# Minibinder mutations against an alcohol dehydrogenase N-terminal domain-containing protein

The target is a marine metagenome protein, possibly a single domain of it: MEKVAVIHAAFGEEPRTVAFVEVPKGATVNEKLELAFKLTNNIDCGWWENEEVTPMFPDKEGCRSTSVGDMVLVGTEKYVCENVGWEKI

The starting binder is an 83-residue helical minibinder: MSKALKAIKDIFDDYAKTGEVSEMDLLLVLNLFKIDPELLEEFLEKQGADEEEIEYYKKKAEESGEFDFDFVIEMLRNYKARQ

The predicted pose of the binder on its target:
């Protein structure tokens, strides 16, 4: 397992690291990105409750789901969530 | 407390065993200590750190920039040496 960082910056917000997410080392970059998005987008409960997720905020605050315009840091490479797929920046 | 503190302790214990730490783990610890100074204080108190050491690292965390995890590397080295 390795960790990736989820950064909320969509909607004109100041960039903020909201979570670290554990993903399989053997996954492709795209698989890691999609998994990080999925694990920070749980509709049924607060996504910060997911075992793979370490939130960067107190549970009582909560945090919005990861959305288009948000970013994921994989290693040293940062990716922005687009309407379709991801763009490396 | 327990999820964040457990994540930090696991990283420090792994470093003490292997001498290795990833940049992502350093960023995780940096972010937690900057966001939650009481978490940093609790972690240091459990190691038996005195008030001077605790205030030193709380100030370092406050002053550190977004990717400035040098003080975390200091803490990791101190932790390993104290085993």
């Amino acid at each position: 397992m390795e960790k990736v960082a989820v950064i909320h910056a969509a909607f004109g917000e100041e960039p903020r690291t909201v979570a670290f997410v554990e993903v399989p080392k053997g996954a492709t970059v795209n698989e890691k990105l999609e998994l990080a998005f999925k694990l920070t987008n749980n509709i049924d409960c607060g996504w910060w409750e997911n075992e793979e997720v370490t939130p960067m905020f107190p549970d009582k605050e909560g945090c919005r789901s990861t959305s288009v315009g948000d970013m994921v840091l994989v290693g040293t490479e940062k990716y922005v969530c687009e309407n379709v797929g991801w763009e490396k920046i | 407390m327990s999820k964040a503190l457990k994540a930090i302790k696991d990283i420090f214990d792994d470093y003490a065993k292997t001498g290795e730490v990833s940049e992502m783990d350093l960023l995780l610890v940096l972010n937690l200590f900057k966001i939650d100074p009481e978490l940093l204080e609790e972690f240091l108190e459990k190691q038996g750190a005195d008030e001077e050491e605790i205030e030193y690292y709380k100030k370092k965390a406050e002053e550190s920039g977004e990717f400035d995890f040098d003080f975390v590397i200091e803490m990791l080295r101190n932790y390993k040496a104290r085993q």

The target site spans strand residues (Lys3, Val4, Ala5, Thr17, Phe20, Val53 to Pro55, Leu73), loop residues including Asn50, Met56 and Gly75, and helical Trp48 and Glu49. The starting binder lays helix 2 across it, while helix 1 offers the binder's own Lys3 to the target backbone.

All structures and outcomes here are computed, and none is measured. Each design mutates the running best binder and is compared with it.

## p.Glu23Asn + p.Leu28Tyr

This pair scores level with the starting binder, which stays the running best. In helix 2, Tyr28 keeps leucine's contacts with target Lys3, Phe20 and Thr54, and residue 23 remains peripheral. Binder Asn31 gains target Phe20 and binder Glu66 hydrogen-bonds to target Thr17, but binder Lys3 loses its backbone hydrogen bonds, so gains and losses may cancel.

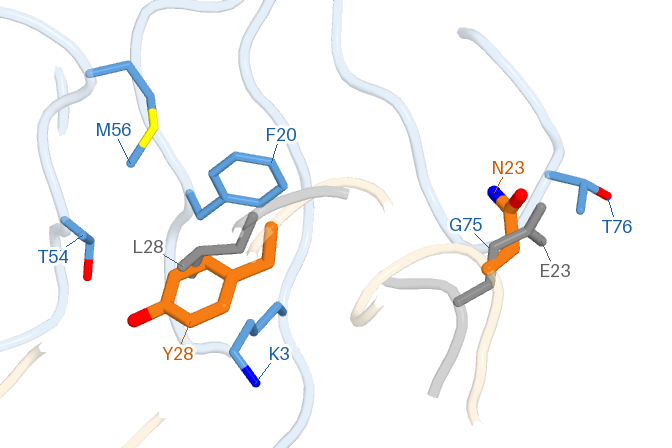
Close-up of p.Glu23Asn + p.Leu28Tyr, with old side chains gray, new ones orange and target residues, including Lys3, Phe20 and Thr54, blue. Here and below, any dashes link polar atoms that lie close in one sampled model; the description keeps to bonds found in a majority of the models.

## p.Asp25Glu + p.Ile35Val

The prediction is essentially unchanged, and neither mutation is kept. Binder Asp25 forms a salt bridge with target Lys3, and binder Ile35 rests against target Met56. Both replacements are conservative, but the new complex is too uncertain to show whether these contacts survive.

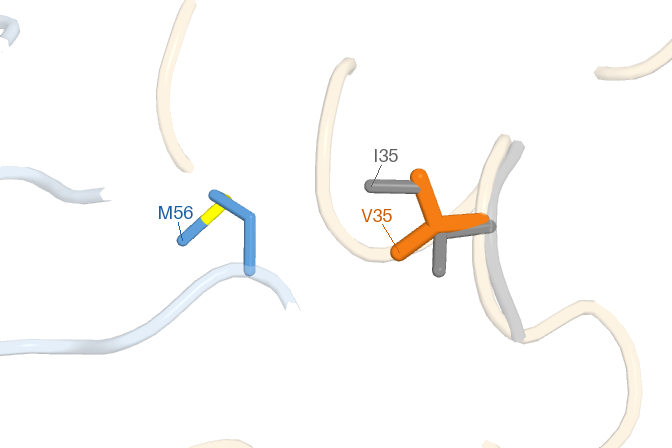
p.Ile35Val beside target Met56.

## p.Ile35Ser

Serine comes out neither ahead nor behind and is not adopted. It removes the hydrophobic side chain facing target Met56, which hints that this contact contributes little, although the variant cannot be placed reliably.

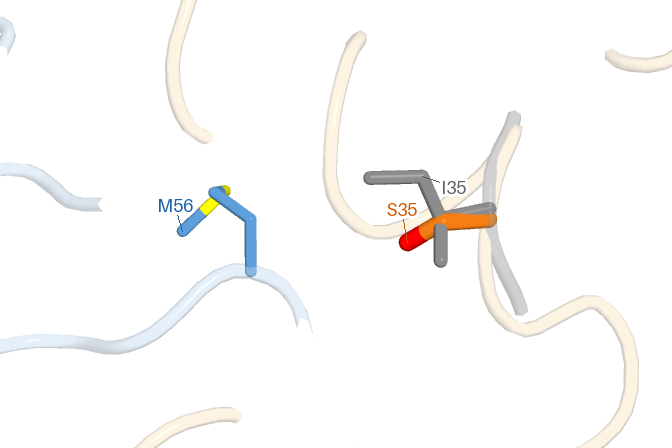
p.Ile35Ser and target Met56.

## p.Leu32Ala + p.Ala61Ile

This design is predicted to bind better and becomes the running best. Ala32 still touches target Met56, as leucine does, and its smaller size may let helix 2 settle closer. Residue 61, in helix 4, has no lasting target contact in either form. Either mutation could be responsible.

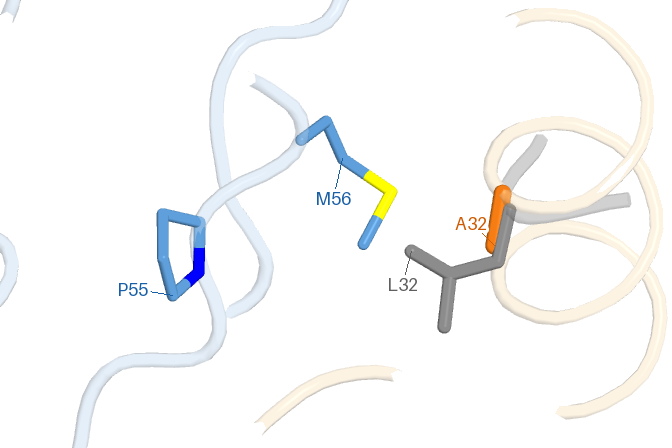
p.Leu32Ala near target Pro55 and Met56.

## p.Ala4Phe + p.Met24Gln

The combination is computed to be unfavorable and is dropped. Binder Met24 nestles among target Lys3, Phe20, Leu73 and Gly75, a largely nonpolar patch that may suit glutamine poorly. Phenylalanine could also crowd target Thr54 to Met56, which binder Ala4 only grazes. No dependable model settles the question.

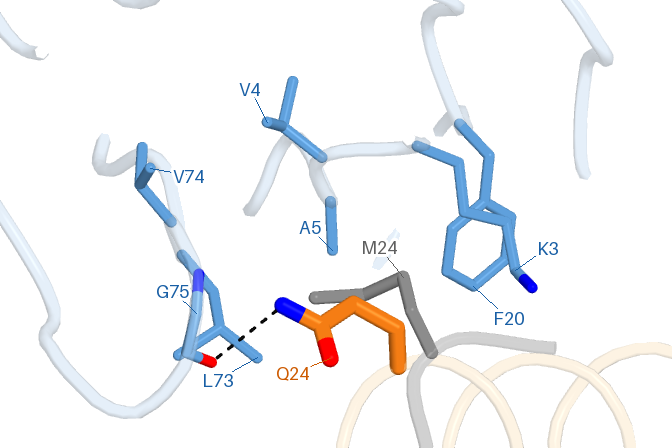
p.Met24Gln among target Lys3, Phe20, Leu73 and Gly75.

## p.Asp25Glu + p.Leu27Arg

These mutations score below the running best. Arginine puts a charge where binder Leu27 lies against the ring of target Phe20. Because p.Asp25Glu also appears in a neutral design, Arg27 is the likelier cause, though the binder's placement is unresolved.

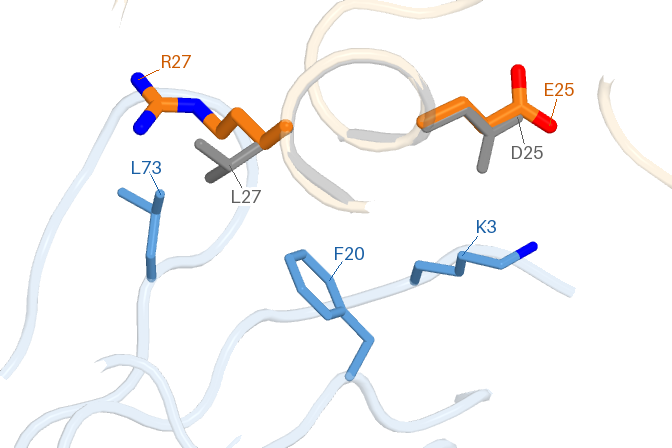
p.Asp25Glu + p.Leu27Arg with target Lys3, Phe20 and Leu73.

## p.Asn31Thr

Threonine comes out ahead in the prediction and is carried forward. In the running best, binder Asn31 touches target Thr17; Thr31 keeps that contact and adds target Met56. Its methyl group plausibly suits the methionine better than an amide does.

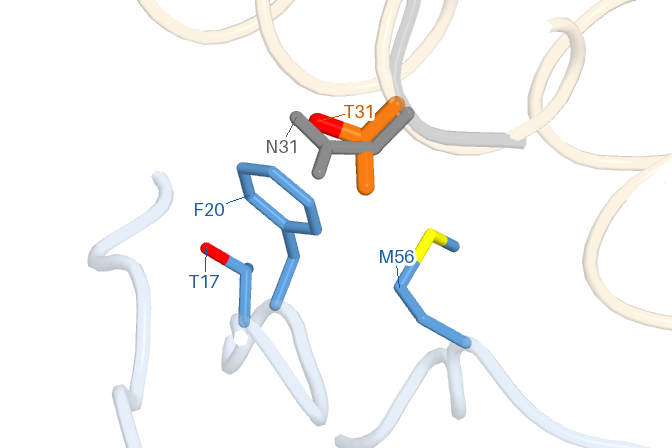
p.Asn31Thr with target Thr17, Phe20 and Met56.

## p.Leu28Val

Valine is predicted to bind worse, so leucine stays. Binder Leu28 now spans target Lys3, Phe20 and Met56, whereas Val28 reaches only Phe20. Binder Thr31 picks up Phe20, but binder Met24 loses target Gly75. Valine appears too short to bridge the site.

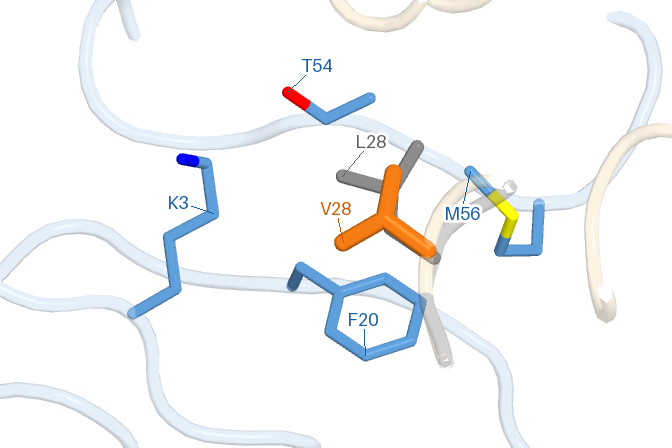
p.Leu28Val facing target Lys3, Phe20, Thr54 and Met56.

## p.Met1Val + p.Leu27Val

This pair scores far below the running best. Residue 1 loses a faint contact with target Phe57, while Val27 still meets target Phe20. The contacts do not explain so large a drop, though valine's weak helix propensity may matter in helix 2.

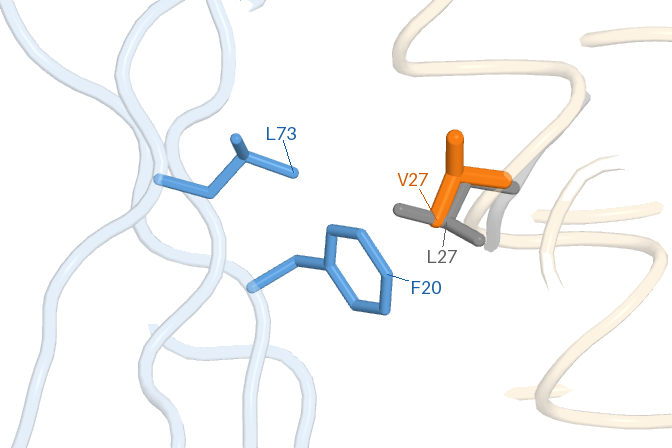
p.Leu27Val beside target Phe20 and Leu73.

## p.Lys3Leu + p.Ala4Leu

The design falls behind in the prediction. Binder Lys3 hydrogen-bonds to the backbone of target Trp48, Asn50 and Val53 and leans on Pro55; neither new leucine holds a target contact. The binder shifts, with Met24 trading target Gly75 for Val4 and Ala5, Leu27 reaching Thr17, and Ala32 leaving Met56. Losing the lysine's amino group probably unmoors helix 1.

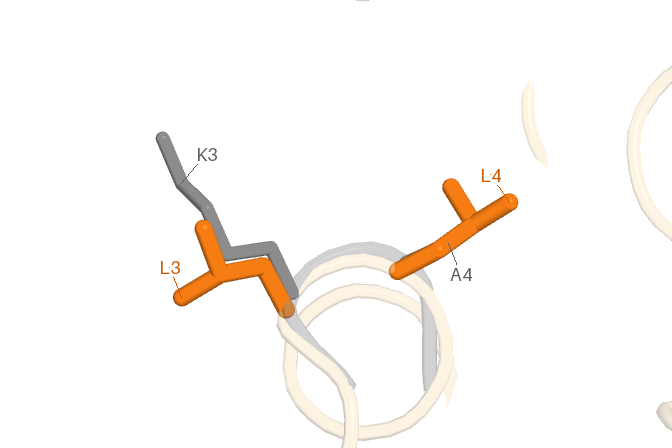
p.Lys3Leu + p.Ala4Leu, with the old binder laid onto the new pose.

## p.Lys3Glu + p.Leu27Ile

These mutations are computed to be strongly unfavorable, and no trustworthy complex emerges. Glutamate cannot donate the lysine's hydrogen bonds and would likely be repelled by target backbone carbonyls. Isoleucine also introduces β-branching opposite target Phe20, so the cost may be shared.

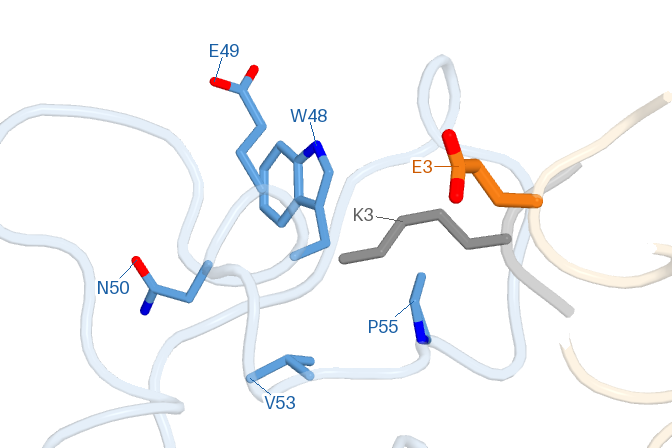
p.Lys3Glu laid onto the earlier pose, near target Trp48, Asn50 and Val53.

## p.Met24Phe + p.Ala32Leu

The pair is predicted to bind far worse. A rigid ring may not fit where flexible Met24 lies between target Phe20 and Leu73, and Leu32 restores bulk against target Met56. Crowding at either position is conjecture, since the pose is uncertain.

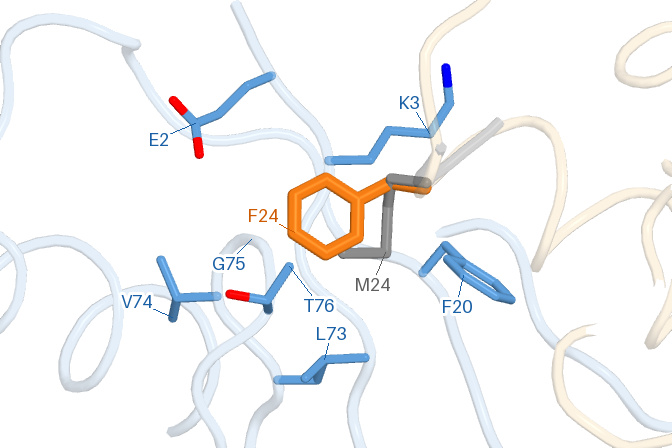
p.Met24Phe laid onto the earlier pose, among target Lys3, Phe20, Leu73 and Gly75.

## p.Met24Glu + p.Thr31Ser

This design comes out far behind in the prediction, with no reliable arrangement. Glutamate would bring charge into the nonpolar patch around target Phe20 and Leu73. Serine, meanwhile, lacks the methyl group that may help binder Thr31 reach target Met56.

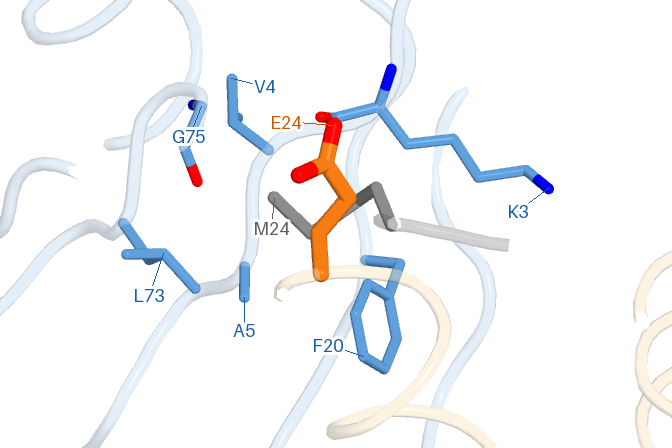
p.Met24Glu with target Lys3, Phe20, Leu73 and Gly75.

## p.Ala4Leu + p.Ala32Ser

The combination scores below the running best. Leu4 gains real contact with target Met56, but Ser32 only brushes that residue and binder Ile35 loses it. Binder Met24 moves from target Gly75 toward Val4 and Ala5. Added bulk on helix 1 may be displacing helix 2.

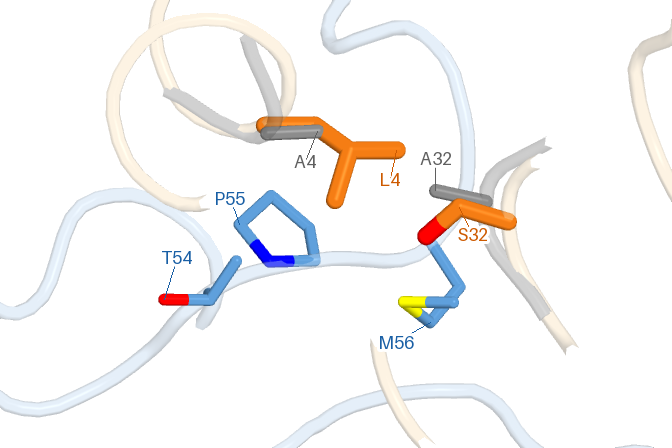
p.Ala4Leu + p.Ala32Ser near target Thr54, Pro55 and Met56.

## p.Ala7Tyr + p.Leu28Val

Together these are computed to be very unfavorable, and the binder's position is undetermined. Val28 already carries a cost alone. The larger drop here suggests that tyrosine also fits poorly where binder Ala7 skims target Thr54.

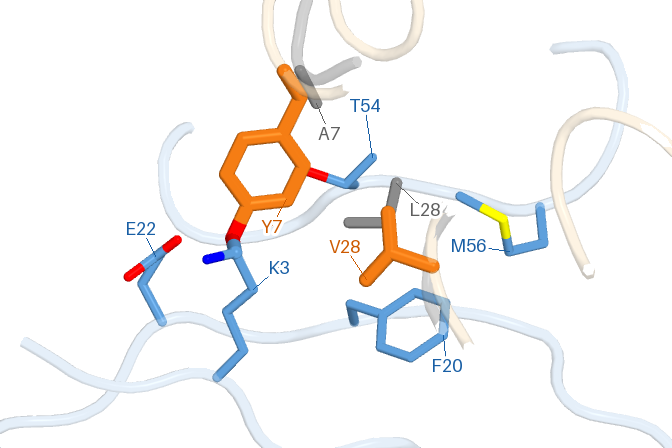
p.Ala7Tyr + p.Leu28Val with target Lys3, Phe20, Thr54 and Met56.

## p.Ile8Val + p.Ile35Ser

This pair scores above the running best and replaces it. Residue 8, in helix 1, makes no persistent target contact either way, and Ser35 touches target Met56 more lightly than isoleucine does. The contacts do not account for the gain. Since p.Ile35Ser alone is neutral in the starting binder, Val8 or the intervening mutations may matter.

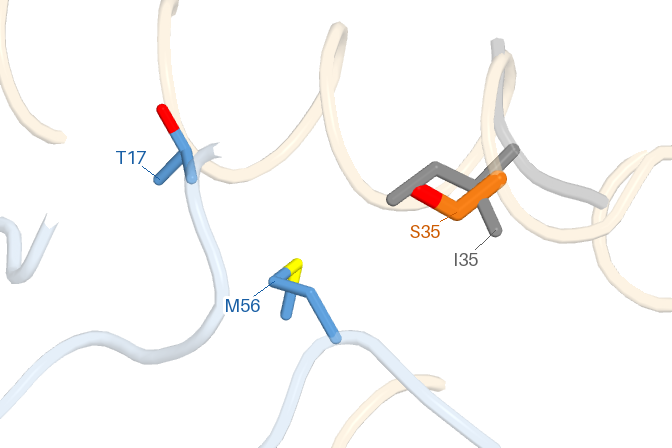
p.Ile35Ser near target Thr17 and Met56.

## p.Lys9Ile + p.Leu39Val

The design is predicted to bind far better, and both mutations are kept. Neither residue 9 in helix 1 nor residue 39 in helix 3 engages the target consistently, before or after. Improved packing within the binder is one possible explanation, but the interface contacts offer none.

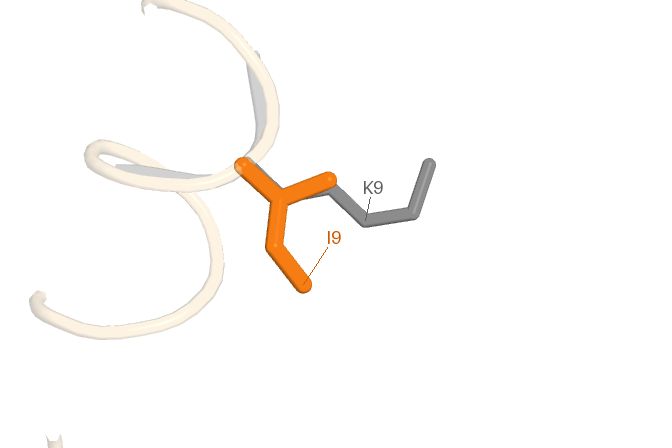
Close-up of p.Lys9Ile, with no target residue near enough to draw.

## p.Ala32Ser

Serine is computed to be unfavorable, so alanine stays. Ser32 still contacts target Met56, but binder Leu28 no longer does. A hydroxyl beside the methionine may disturb this nonpolar cluster.

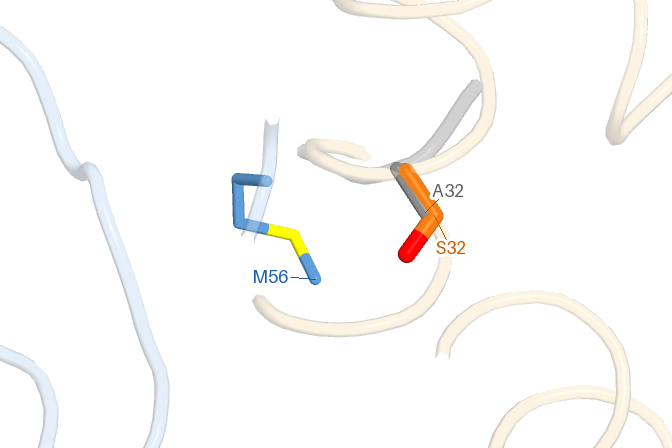
p.Ala32Ser against target Met56.

## The resulting binder

The overall best design carries p.Ile8Val + p.Lys9Ile + p.Asn31Thr + p.Leu32Ala + p.Ile35Ser + p.Leu39Val + p.Ala61Ile: MSKALKAVIDIFDDYAKTGEVSEMDLLLVLTAFKSDPEVLEEFLEKQGADEEEIEYYKKKIEESGEFDFDFVIEMLRNYKARQ

It is predicted to bind far better than the starting binder. Its interface is modelled with confidence and includes a hydrogen bond from binder Ser35 to the backbone of target Met56.

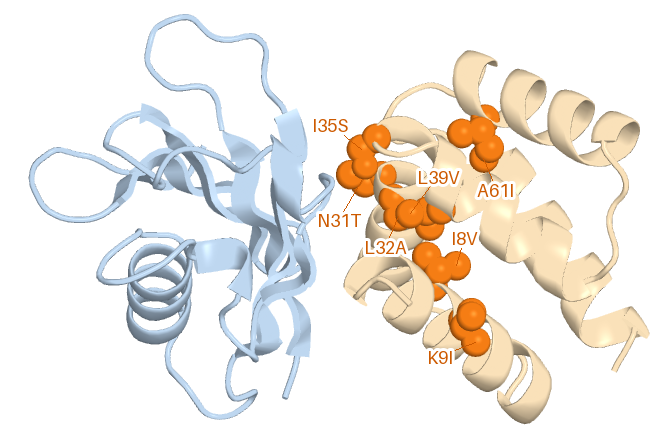
The final complex, with the target pale blue, the binder pale orange and the mutated side chains as orange spheres.

## What this target wants from a binder

The predictions favor a helix with a nonpolar face over target Phe20 and Met56. On the binder, that means flexible Met24 beside target Leu73 and Gly75, Leu27 on Phe20, and a residue at 28 with at least leucine's reach. Around target Met56 they favor compact side chains: Thr31, Ala32 and, in this background, Ser35. Polar anchoring comes from binder Lys3, which donates hydrogen bonds to the target backbone, and binder Asp25, which pairs with target Lys3.

The clearest mutations to avoid are valine at 28 and serine at 32, each tested alone. Paired mutations also argue, less directly, against replacing binder Lys3, Met24 or Leu27 and against enlarging Ala4 or Ala7. Positions away from the interface deserve attention too, since the largest predicted gain comes from binder Ile9 and Val39 together.